# Shaping a nanobody against a VapC toxin

An arginine projects from a loop of the target, a type II toxin-antitoxin system VapC family toxin from a Chloroflexota bacterium. Nearby, helices rich in isoleucine and leucine offer a greasy surface. The binder is a nanobody (VHH) of 115 residues.

Target sequence: MTAYIDSSAILAIEFREDGYQGVLDRIGEHEDIVASNLVEAEIRAATAREQRTFNQPLHSNITWIYTNRPLTNEFDRVLRVGYLRGADLWHVAVALYASPDPSQISFITLDTRQRNVARELGFQT

Starting nanobody: QVQLQESGGGLVQPGGSLRLSCAASGSKHKIDIIGWYRQPPGKQREWVATITTEGSTNYADSVKGRFAISRDNAKNTVYLQMNDLKPEDTAVYYCNAFENFKFSWGQGTQVTVSS

In silico complex, binder last:
């Protein structure tokens, strides 16, 4: 089973924020973890903002998704379901790009609005 | 790859105590996050407790106040002190280690709470 992981979930583990145990449990239920290549920028920016040291080989066990076309159709699908801000929209759109059948992929996030949109699109949440 | 070995399981009466150990080998550095999980007979594996490198702990509601997780970084070992044991605590107990978005699991140790 494959799971797309959002930056909010990764940051919860890194910063030991509320909900990180639930993220660990979800990761443990999946064989493959995928994420957008935007994740590193988000993690490094958040780490710098919190004045923390970035010292993890973040990429070693995550499969990175690199898009090779505009995601206009994916954005339209997502926004018909509900409003998401830029990066939150991007992550759901990339998950659709990676798996046109959302029922075959889990979407791991701690953002409630993003989770609700992903659920309505058919992702396992 | 880190190898994990649980020990300390056994048969105990209700109200009794046990201390489980999880020893790590095959690595010389501290493990980021170590957790204890248990699998009751005929049920899915469930989370019990977690300890981080920094020593922060978290517990499942069913064990709060009865179980305590601790670590000895010098021995690269994590402990689960289980007090006031109940029959529903009967399970195979597993430790695991989380690093770089990957889990490593031990083989498990049986805990049986019975009169």
């Amino acid at each position: 089973m494959t799971a797309y992981i959002d930056s909010s979930a990764i940051l919860a583990i890194e910063f030991r924020e509320d909900g990180y145990q639930g993220v660990l449990d979800r990761i443990g239920e999946h064989e493959d973890i995928v994420a957008s290549n935007l994740v590193e920028a988000e993690i490094r920016a958040a780490t710098a903002r919190e004045q923390r040291t970035f010292n993890q080989p973040l990429h070693s066990n995550i499969t990175w998704i690199y898009t090779n076309r505009p995601l206009t159709n994916e954005f339209d699908r997502v926004l018909r379901v509900g409003y998401l801000r830029g990066a939150d929209l991007w992550h759901v759109a990339v998950a659709l790009y990676a798996s046109p059948d959302p029922s075959q992929i889990s979407f791991i996030t701690l953002d409630t609005r993003q989770r609700n949109v992903a659920r309505e699109l058919g992702f396992q949440t | 790859q880190v190898q994990l070995q649980e020990s300390g399981g056994g048969l105990v009466q209700p109200g009794g105590s046990l201390r489980l150990s999880c020893a790590a080998s095959g690595s010389k550095h501290k493990i980021d996050i170590i957790g204890w999980y248990r699998q009751p007979p005929g049920k899915q594996r469930e989370w019990v407790a977690t300890i981080t490198t920094e020593g922060s702990t978290n517990y499942a509601d069913s064990v709060k106040g009865r179980f305590a997780i601790s670590r000895d970084n010098a021995k690269n070992t994590v402990y689960l002190q289980m007090n006031d044991l109940k029959p529903e605590d009967t399970a195979v107990y597993y430790c695991n280690a989380f690093e770089n978005f990957k889990f490593s699991w031990g083989q498990g140790t049986q805990v049986t709470v019975s009169s």

All structures and binding effects here are computed, not measured, and may be mistaken. Numbering is sequential along each chain and follows no antibody scheme. Each design is made from, and compared with, the best one so far, called the reference. Mutations are always in the binder.

## CDR1 and CDR2 beside the arginine

Q: Binder I33, in CDR1, packs against target R16 and L24. Where does I33P stand relative to the reference in predicted binding?

A: Far behind, with no reliable docking. Proline shortens the side chain's reach and constrains the backbone, and either could unseat the loop.

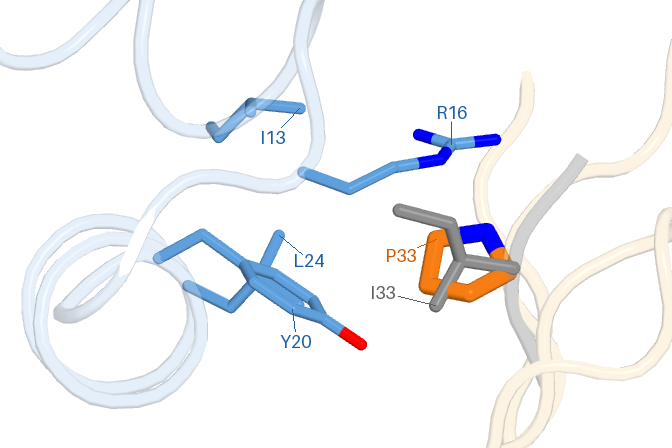
I33P is laid onto the reference pose near target R16 and L24, with the old side chain gray, the new one orange and target residues blue. Throughout, dashed lines are the polar contacts of just the one model drawn; the description keeps to bonds found in a majority of the models.

Q: Binder N58, in CDR2, has no lasting contact with the target. How should N58L rank in predicted binding?

A: Above the reference, which it replaces. Leucine packs against target Y20, probably giving that ring a nonpolar partner it lacked.

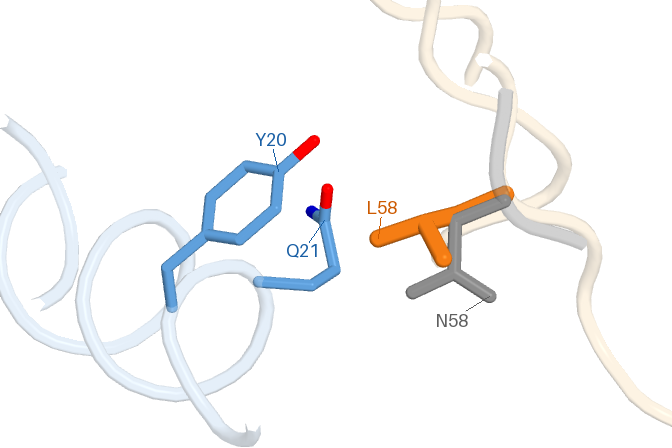
N58L is shown with target Y20 and Q21.

Q: Binder T52, in CDR2, rests against target R16. Does T52N send predicted binding up, down or neither?

A: Down. Asparagine keeps the R16 contact and adds a hydrogen bond to target Y20, so the contacts do not explain the drop. An added bond need not be a net gain.

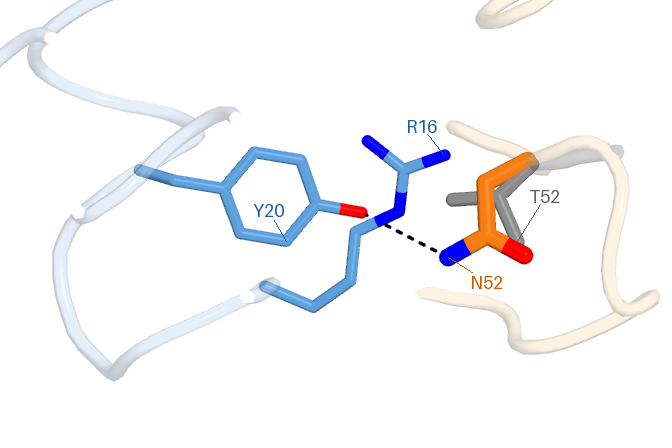
T52N is shown with target R16 and Y20.

Q: Suppose the reference acquires I33E, replacing the isoleucine that lies against target R16 and L24. Which way is binding expected to move?

A: Sharply downward, with no dependable pose. Glutamate could in principle pair with arginine, but its charge probably suits the neighboring leucine poorly.

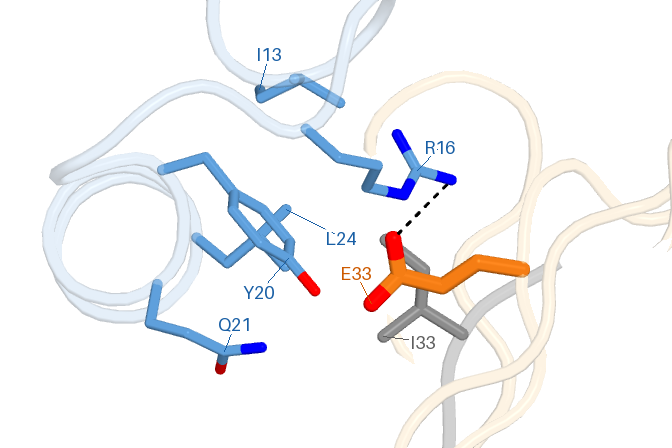
I33E is shown with target R16, Y20 and L24.

## CDR3 and CDR1 on the nonpolar surface

Q: One design combines I33A, at the contact with target R16 and L24, and F101L in CDR3. Binder F101 nestles among target I5, I10, I13, I27, L58 and I62. Where does the pair stand in predicted binding?

A: Far behind, and the complex is no longer modelled with confidence. Both mutations remove nonpolar bulk and may leave gaps, but their effects cannot be separated.

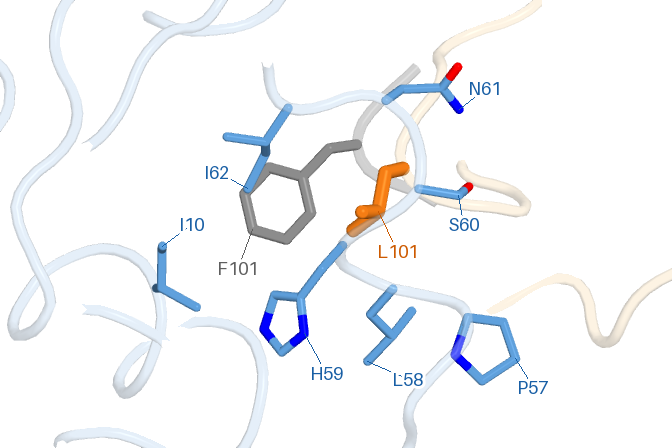
F101L is laid onto the reference pose near target I10, L58 and I62.

Q: Binder N100, in CDR3, touches target P57, and its backbone hydrogen-bonds to target N61. How should N100P rank in predicted binding?

A: Below the reference. Proline keeps those contacts and reaches target Q56, while binder E99 gains a backbone bond to N61. Binder F101 loses target I13, however, so the stiffer loop may sit less comfortably.

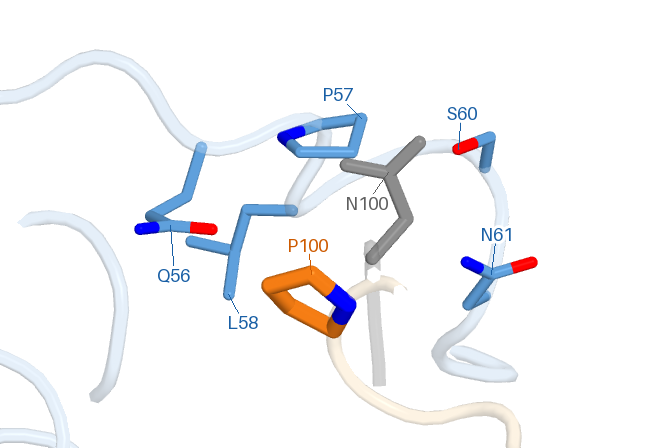
N100P is shown with target Q56, P57 and N61.

Q: Binder F98, in CDR3, covers target I13, L24 and I27. With F98L, is predicted binding up, down or flat?

A: Far down, with no convincing pose. Leucine is also hydrophobic, but probably cannot cover this helical surface as the broad ring does.

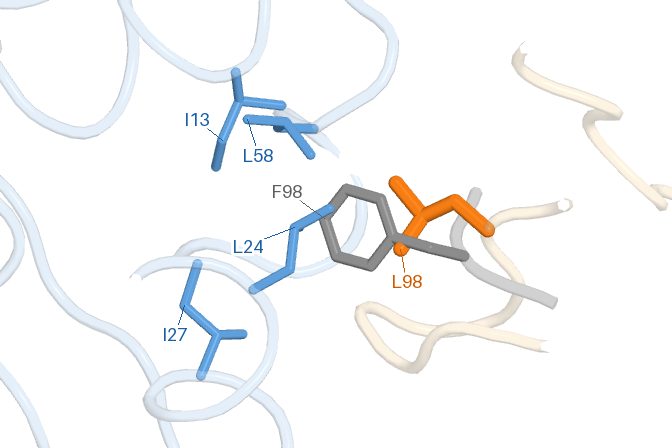
F98L is shown with target I13, L24 and I27.

Q: Binder E99, in CDR3, only grazes target N61, while N100 touches target P57 and bonds to N61 through its backbone. If the reference acquires E99Y and N100S, which way should modelled binding move?

A: Upward, and both mutations carry forward. Y99 packs against target P57. S100 keeps the backbone bond and adds hydrogen bonds to N61 and the backbone of P57, although binder F101 loses target I13. The ring's packing, the serine's close fit or both may be responsible.

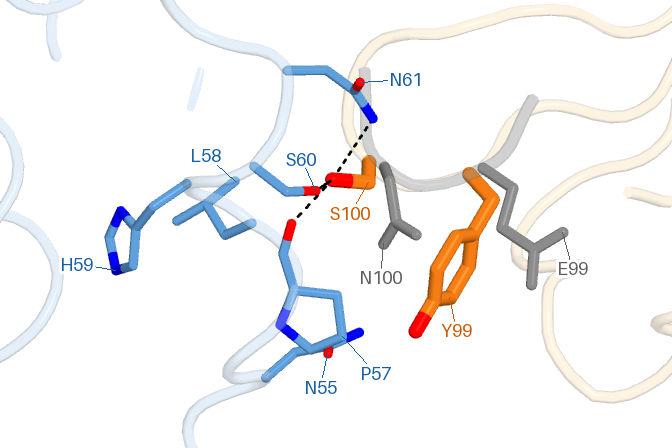
E99Y and N100S are shown with target P57, L58 and N61.

Q: Binder I33 now meets target R16, Y20 and L24, and binder K102, in CDR3, leans on target N61. Where does I33Y with K102N stand in predicted binding?

A: Far behind, without a trustworthy pose. Tyrosine may be too bulky for the isoleucine's place, though this design alone cannot apportion the loss.

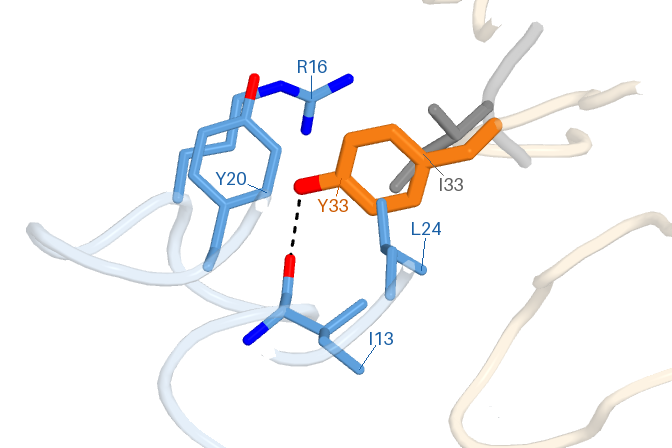
I33Y is shown with target R16, Y20 and L24.

Q: I33D puts aspartate at that same contact with target R16, Y20 and L24. How should it rank in predicted binding?

A: Far below the reference, again with no reliable docking. Like glutamate, it brings charge to a spot that seems to need nonpolar packing, despite the nearby arginine.

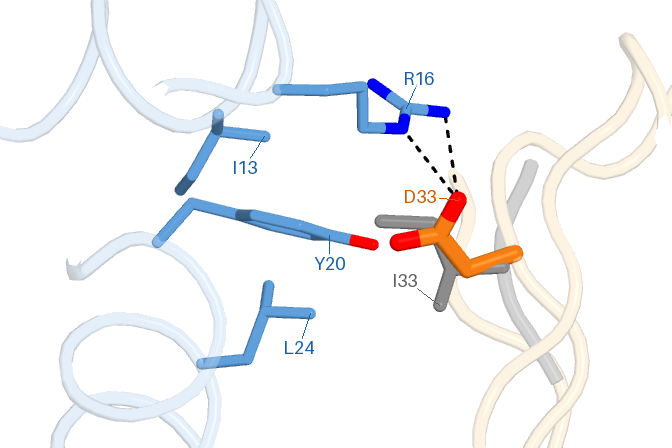
I33D is shown with target R16, Y20 and L24.

## Charged contacts at the arginine

Q: Binder D32, in CDR1, forms a salt bridge with target R16, and binder S100 hydrogen-bonds to target P57 and N61. With D32L and S100N together, is predicted binding up, down or flat?

A: Far down, with no settled pose. Asparagine at 100 was compatible with docking in earlier designs, so the lost salt bridge is the likelier cause, though neither mutation is isolated.

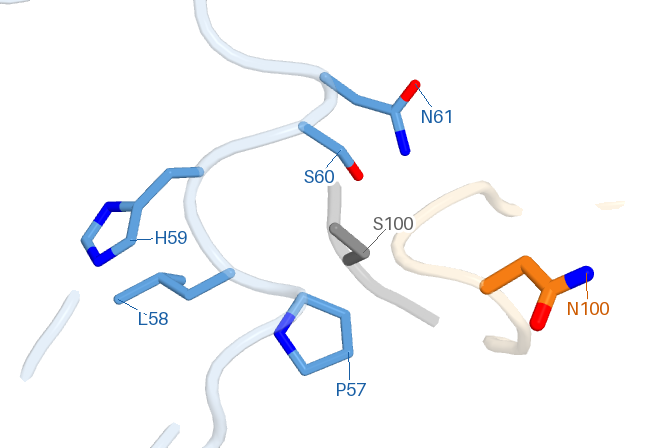
S100N is laid onto the reference pose near target P57, S60 and N61.

Q: If the reference acquires D32S alone, changing the aspartate paired with target R16, which way is binding expected to move?

A: Steeply downward, and no confident complex emerges. Serine is polar but short and neutral, which suggests that this position needs the salt bridge.

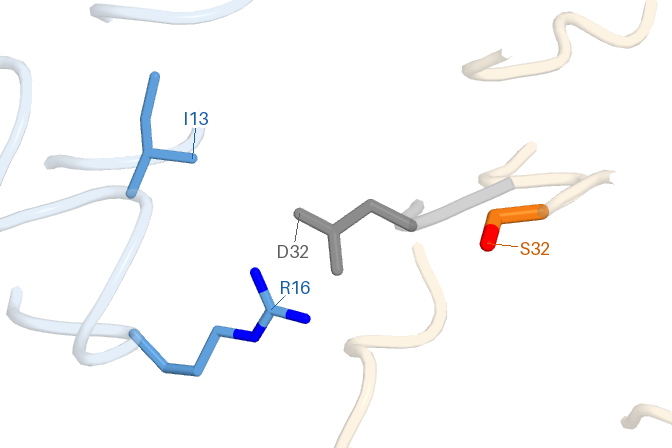
D32S is laid onto the reference pose near target I13 and R16.

Q: Binder T52 still packs against target R16. Where does T52D stand in predicted binding?

A: About level, so the reference keeps threonine. D52 forms a salt bridge with R16 while binder E54 loses its own, apparently an even trade. In CDR3, Y99 shifts from target P57 to target L58, which S100 also gains and F101 loses.

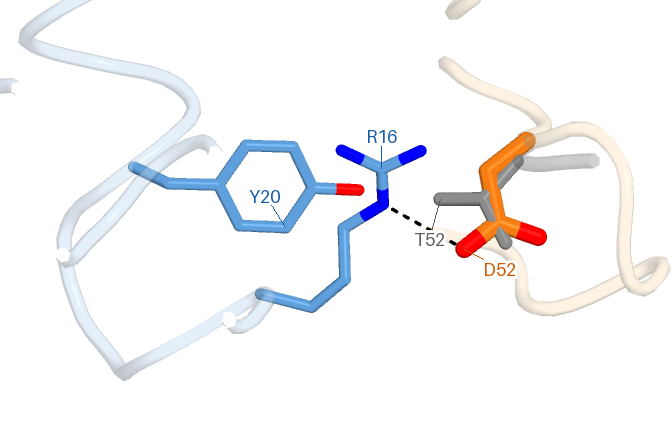
T52D is shown with target R16 and Y20.

## CDR3 between the isoleucines and the rim

Q: In the current reference, binder F101 packs among target I10, I27, L58 and I62. How should F101Y rank in predicted binding?

A: Above the reference, and it takes over. Tyrosine gives up target L58 but reaches target I5 and I33, while binder Y99 and S100 pick up L58. The longer side chain may fill the pocket better, as no hydrogen bond from its hydroxyl appears.

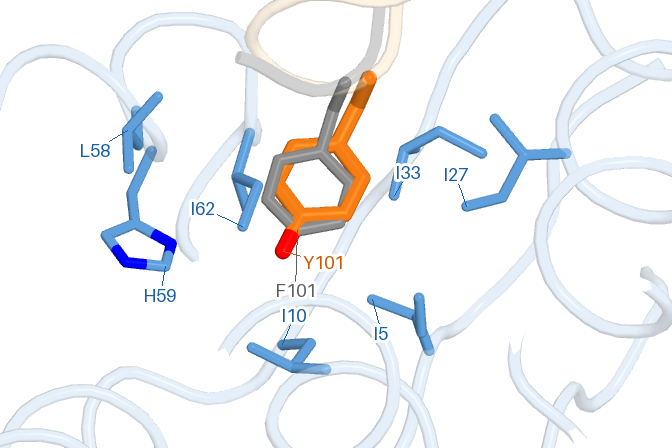
F101Y is shown with target I5, I10, I27, I33 and I62.

Q: Binder S100 now hydrogen-bonds along target P57, L58, S60 and N61, and Y101 packs among target I5, I10, I27, I33 and I62. With S100D and Y101W, is predicted binding up, down or flat?

A: Far down. D100 retains bonds only to S60 and N61, and W101 trades target I33 for I13. Binder F98 loses target I27, Y99 loses target L58, and K102 loses a bond to target E31. Aspartate cannot donate a hydrogen bond as serine's hydroxyl does, and tryptophan may crowd the pocket; either could be the cause.

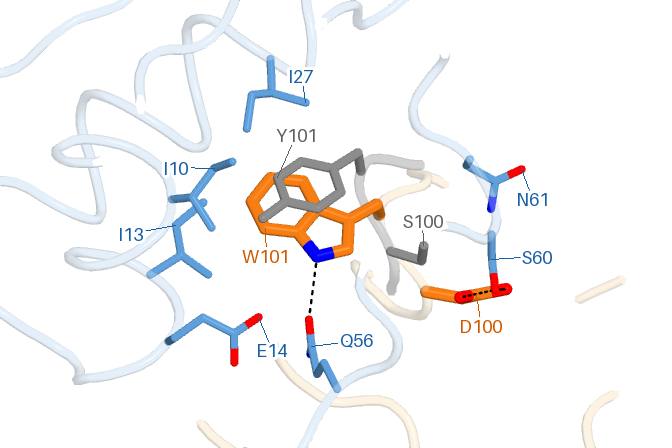
S100D and Y101W are shown with target I10, I13, I27, S60 and N61.

Q: Suppose the reference acquires S100Y, replacing the serine that bonds along target P57, L58, S60 and N61. Which way should modelled binding move?

A: Strongly downward. Tyrosine packs against target P57 and L58, but of the hydrogen bonds only its backbone link to N61 survives. Binder Y99 loses target L58, and Y101 loses target I33 while gaining a bond to E14. The large ring probably prevents the close approach that serine allows.

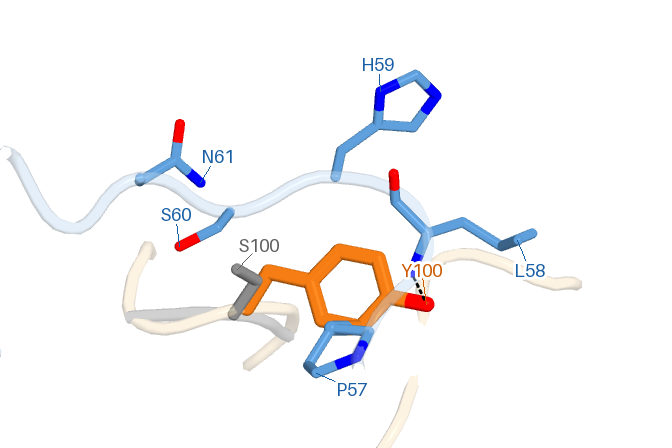
S100Y is shown with target P57, L58, S60 and N61.

Q: Binder K102 leans on target N61 and hydrogen-bonds to the backbone of target E31. Where does K102N alone stand in predicted binding?

A: Behind the reference. Asparagine keeps N61 but loses E31, probably for lack of reach. Binder Y99 and S100 leave target L58, and new bonds to target Q56 and E14 do not appear to compensate. This design still docks, which points to I33Y as the larger problem in the earlier pair.

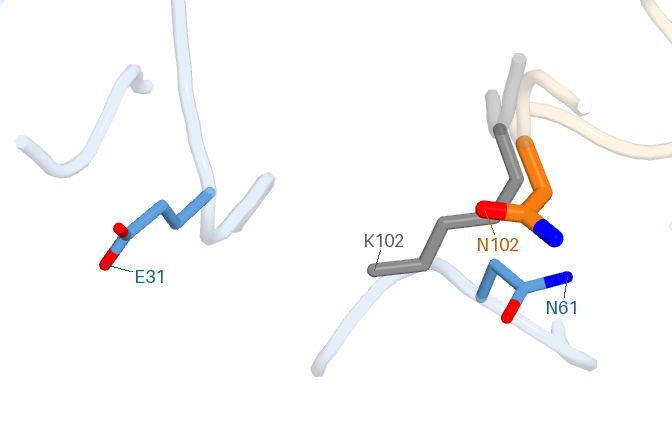
K102N is shown with target E31 and N61.

Q: Binder F98 continues to cover target I13, L24 and I27. How should F98Y rank in predicted binding?

A: Below the reference. Tyrosine keeps I13 and L24 but loses I27. Binder Y99 and S100 lose target L58, with S100 packing against P57 instead. The hydroxyl may fit poorly here and nudge the loop aside.

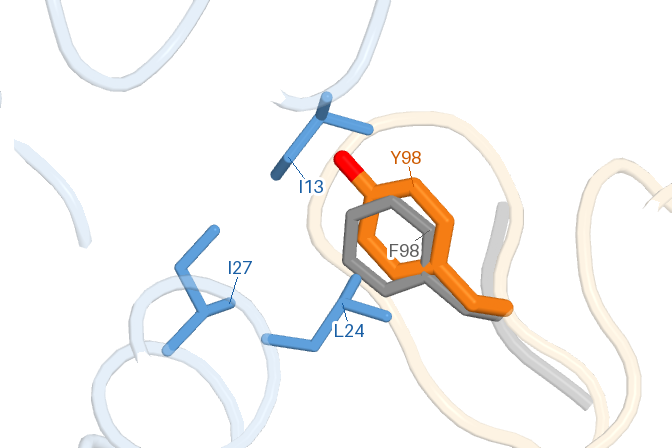
F98Y is shown with target I13, L24 and I27.

## What the target wants

The best design carries N58L, E99Y, N100S and F101Y. It is predicted to bind far better than the start, with a confidently modelled interface.

Final nanobody: QVQLQESGGGLVQPGGSLRLSCAASGSKHKIDIIGWYRQPPGKQREWVATITTEGSTLYADSVKGRFAISRDNAKNTVYLQMNDLKPEDTAVYYCNAFYSYKFSWGQGTQVTVSS

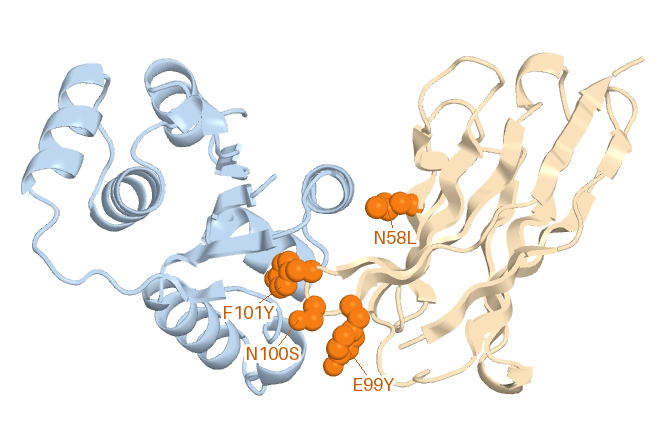
The whole final complex has the target in pale blue, the binder in pale orange and the side chains that differ from the start as orange spheres.

Around target R16, the predictions favor aspartate at binder 32 and isoleucine at binder 33, which also covers target Y20 and L24. Another acid at binder 52 brings no predicted gain, and leucine at binder 58 suits target Y20.

On the nonpolar surface, they favor phenylalanine at binder 98 and tyrosine at binder 101. Along the rim, they favor a small hydrogen-bonding serine at binder 100, tested together with tyrosine at 99, and a long lysine at 102 reaching target E31. Binder Y37, W47 and T50 bond to target Q21, and binder F103 packs against target L24, I27 and G28, but these positions remain untested.

The predictions argue against removing the charge at binder 32, putting an acid or proline at 33, or using asparagine at 52 or 102. They also disfavor shrinking or hydroxylating the ring at 98, and placing proline or a bulky ring at 100.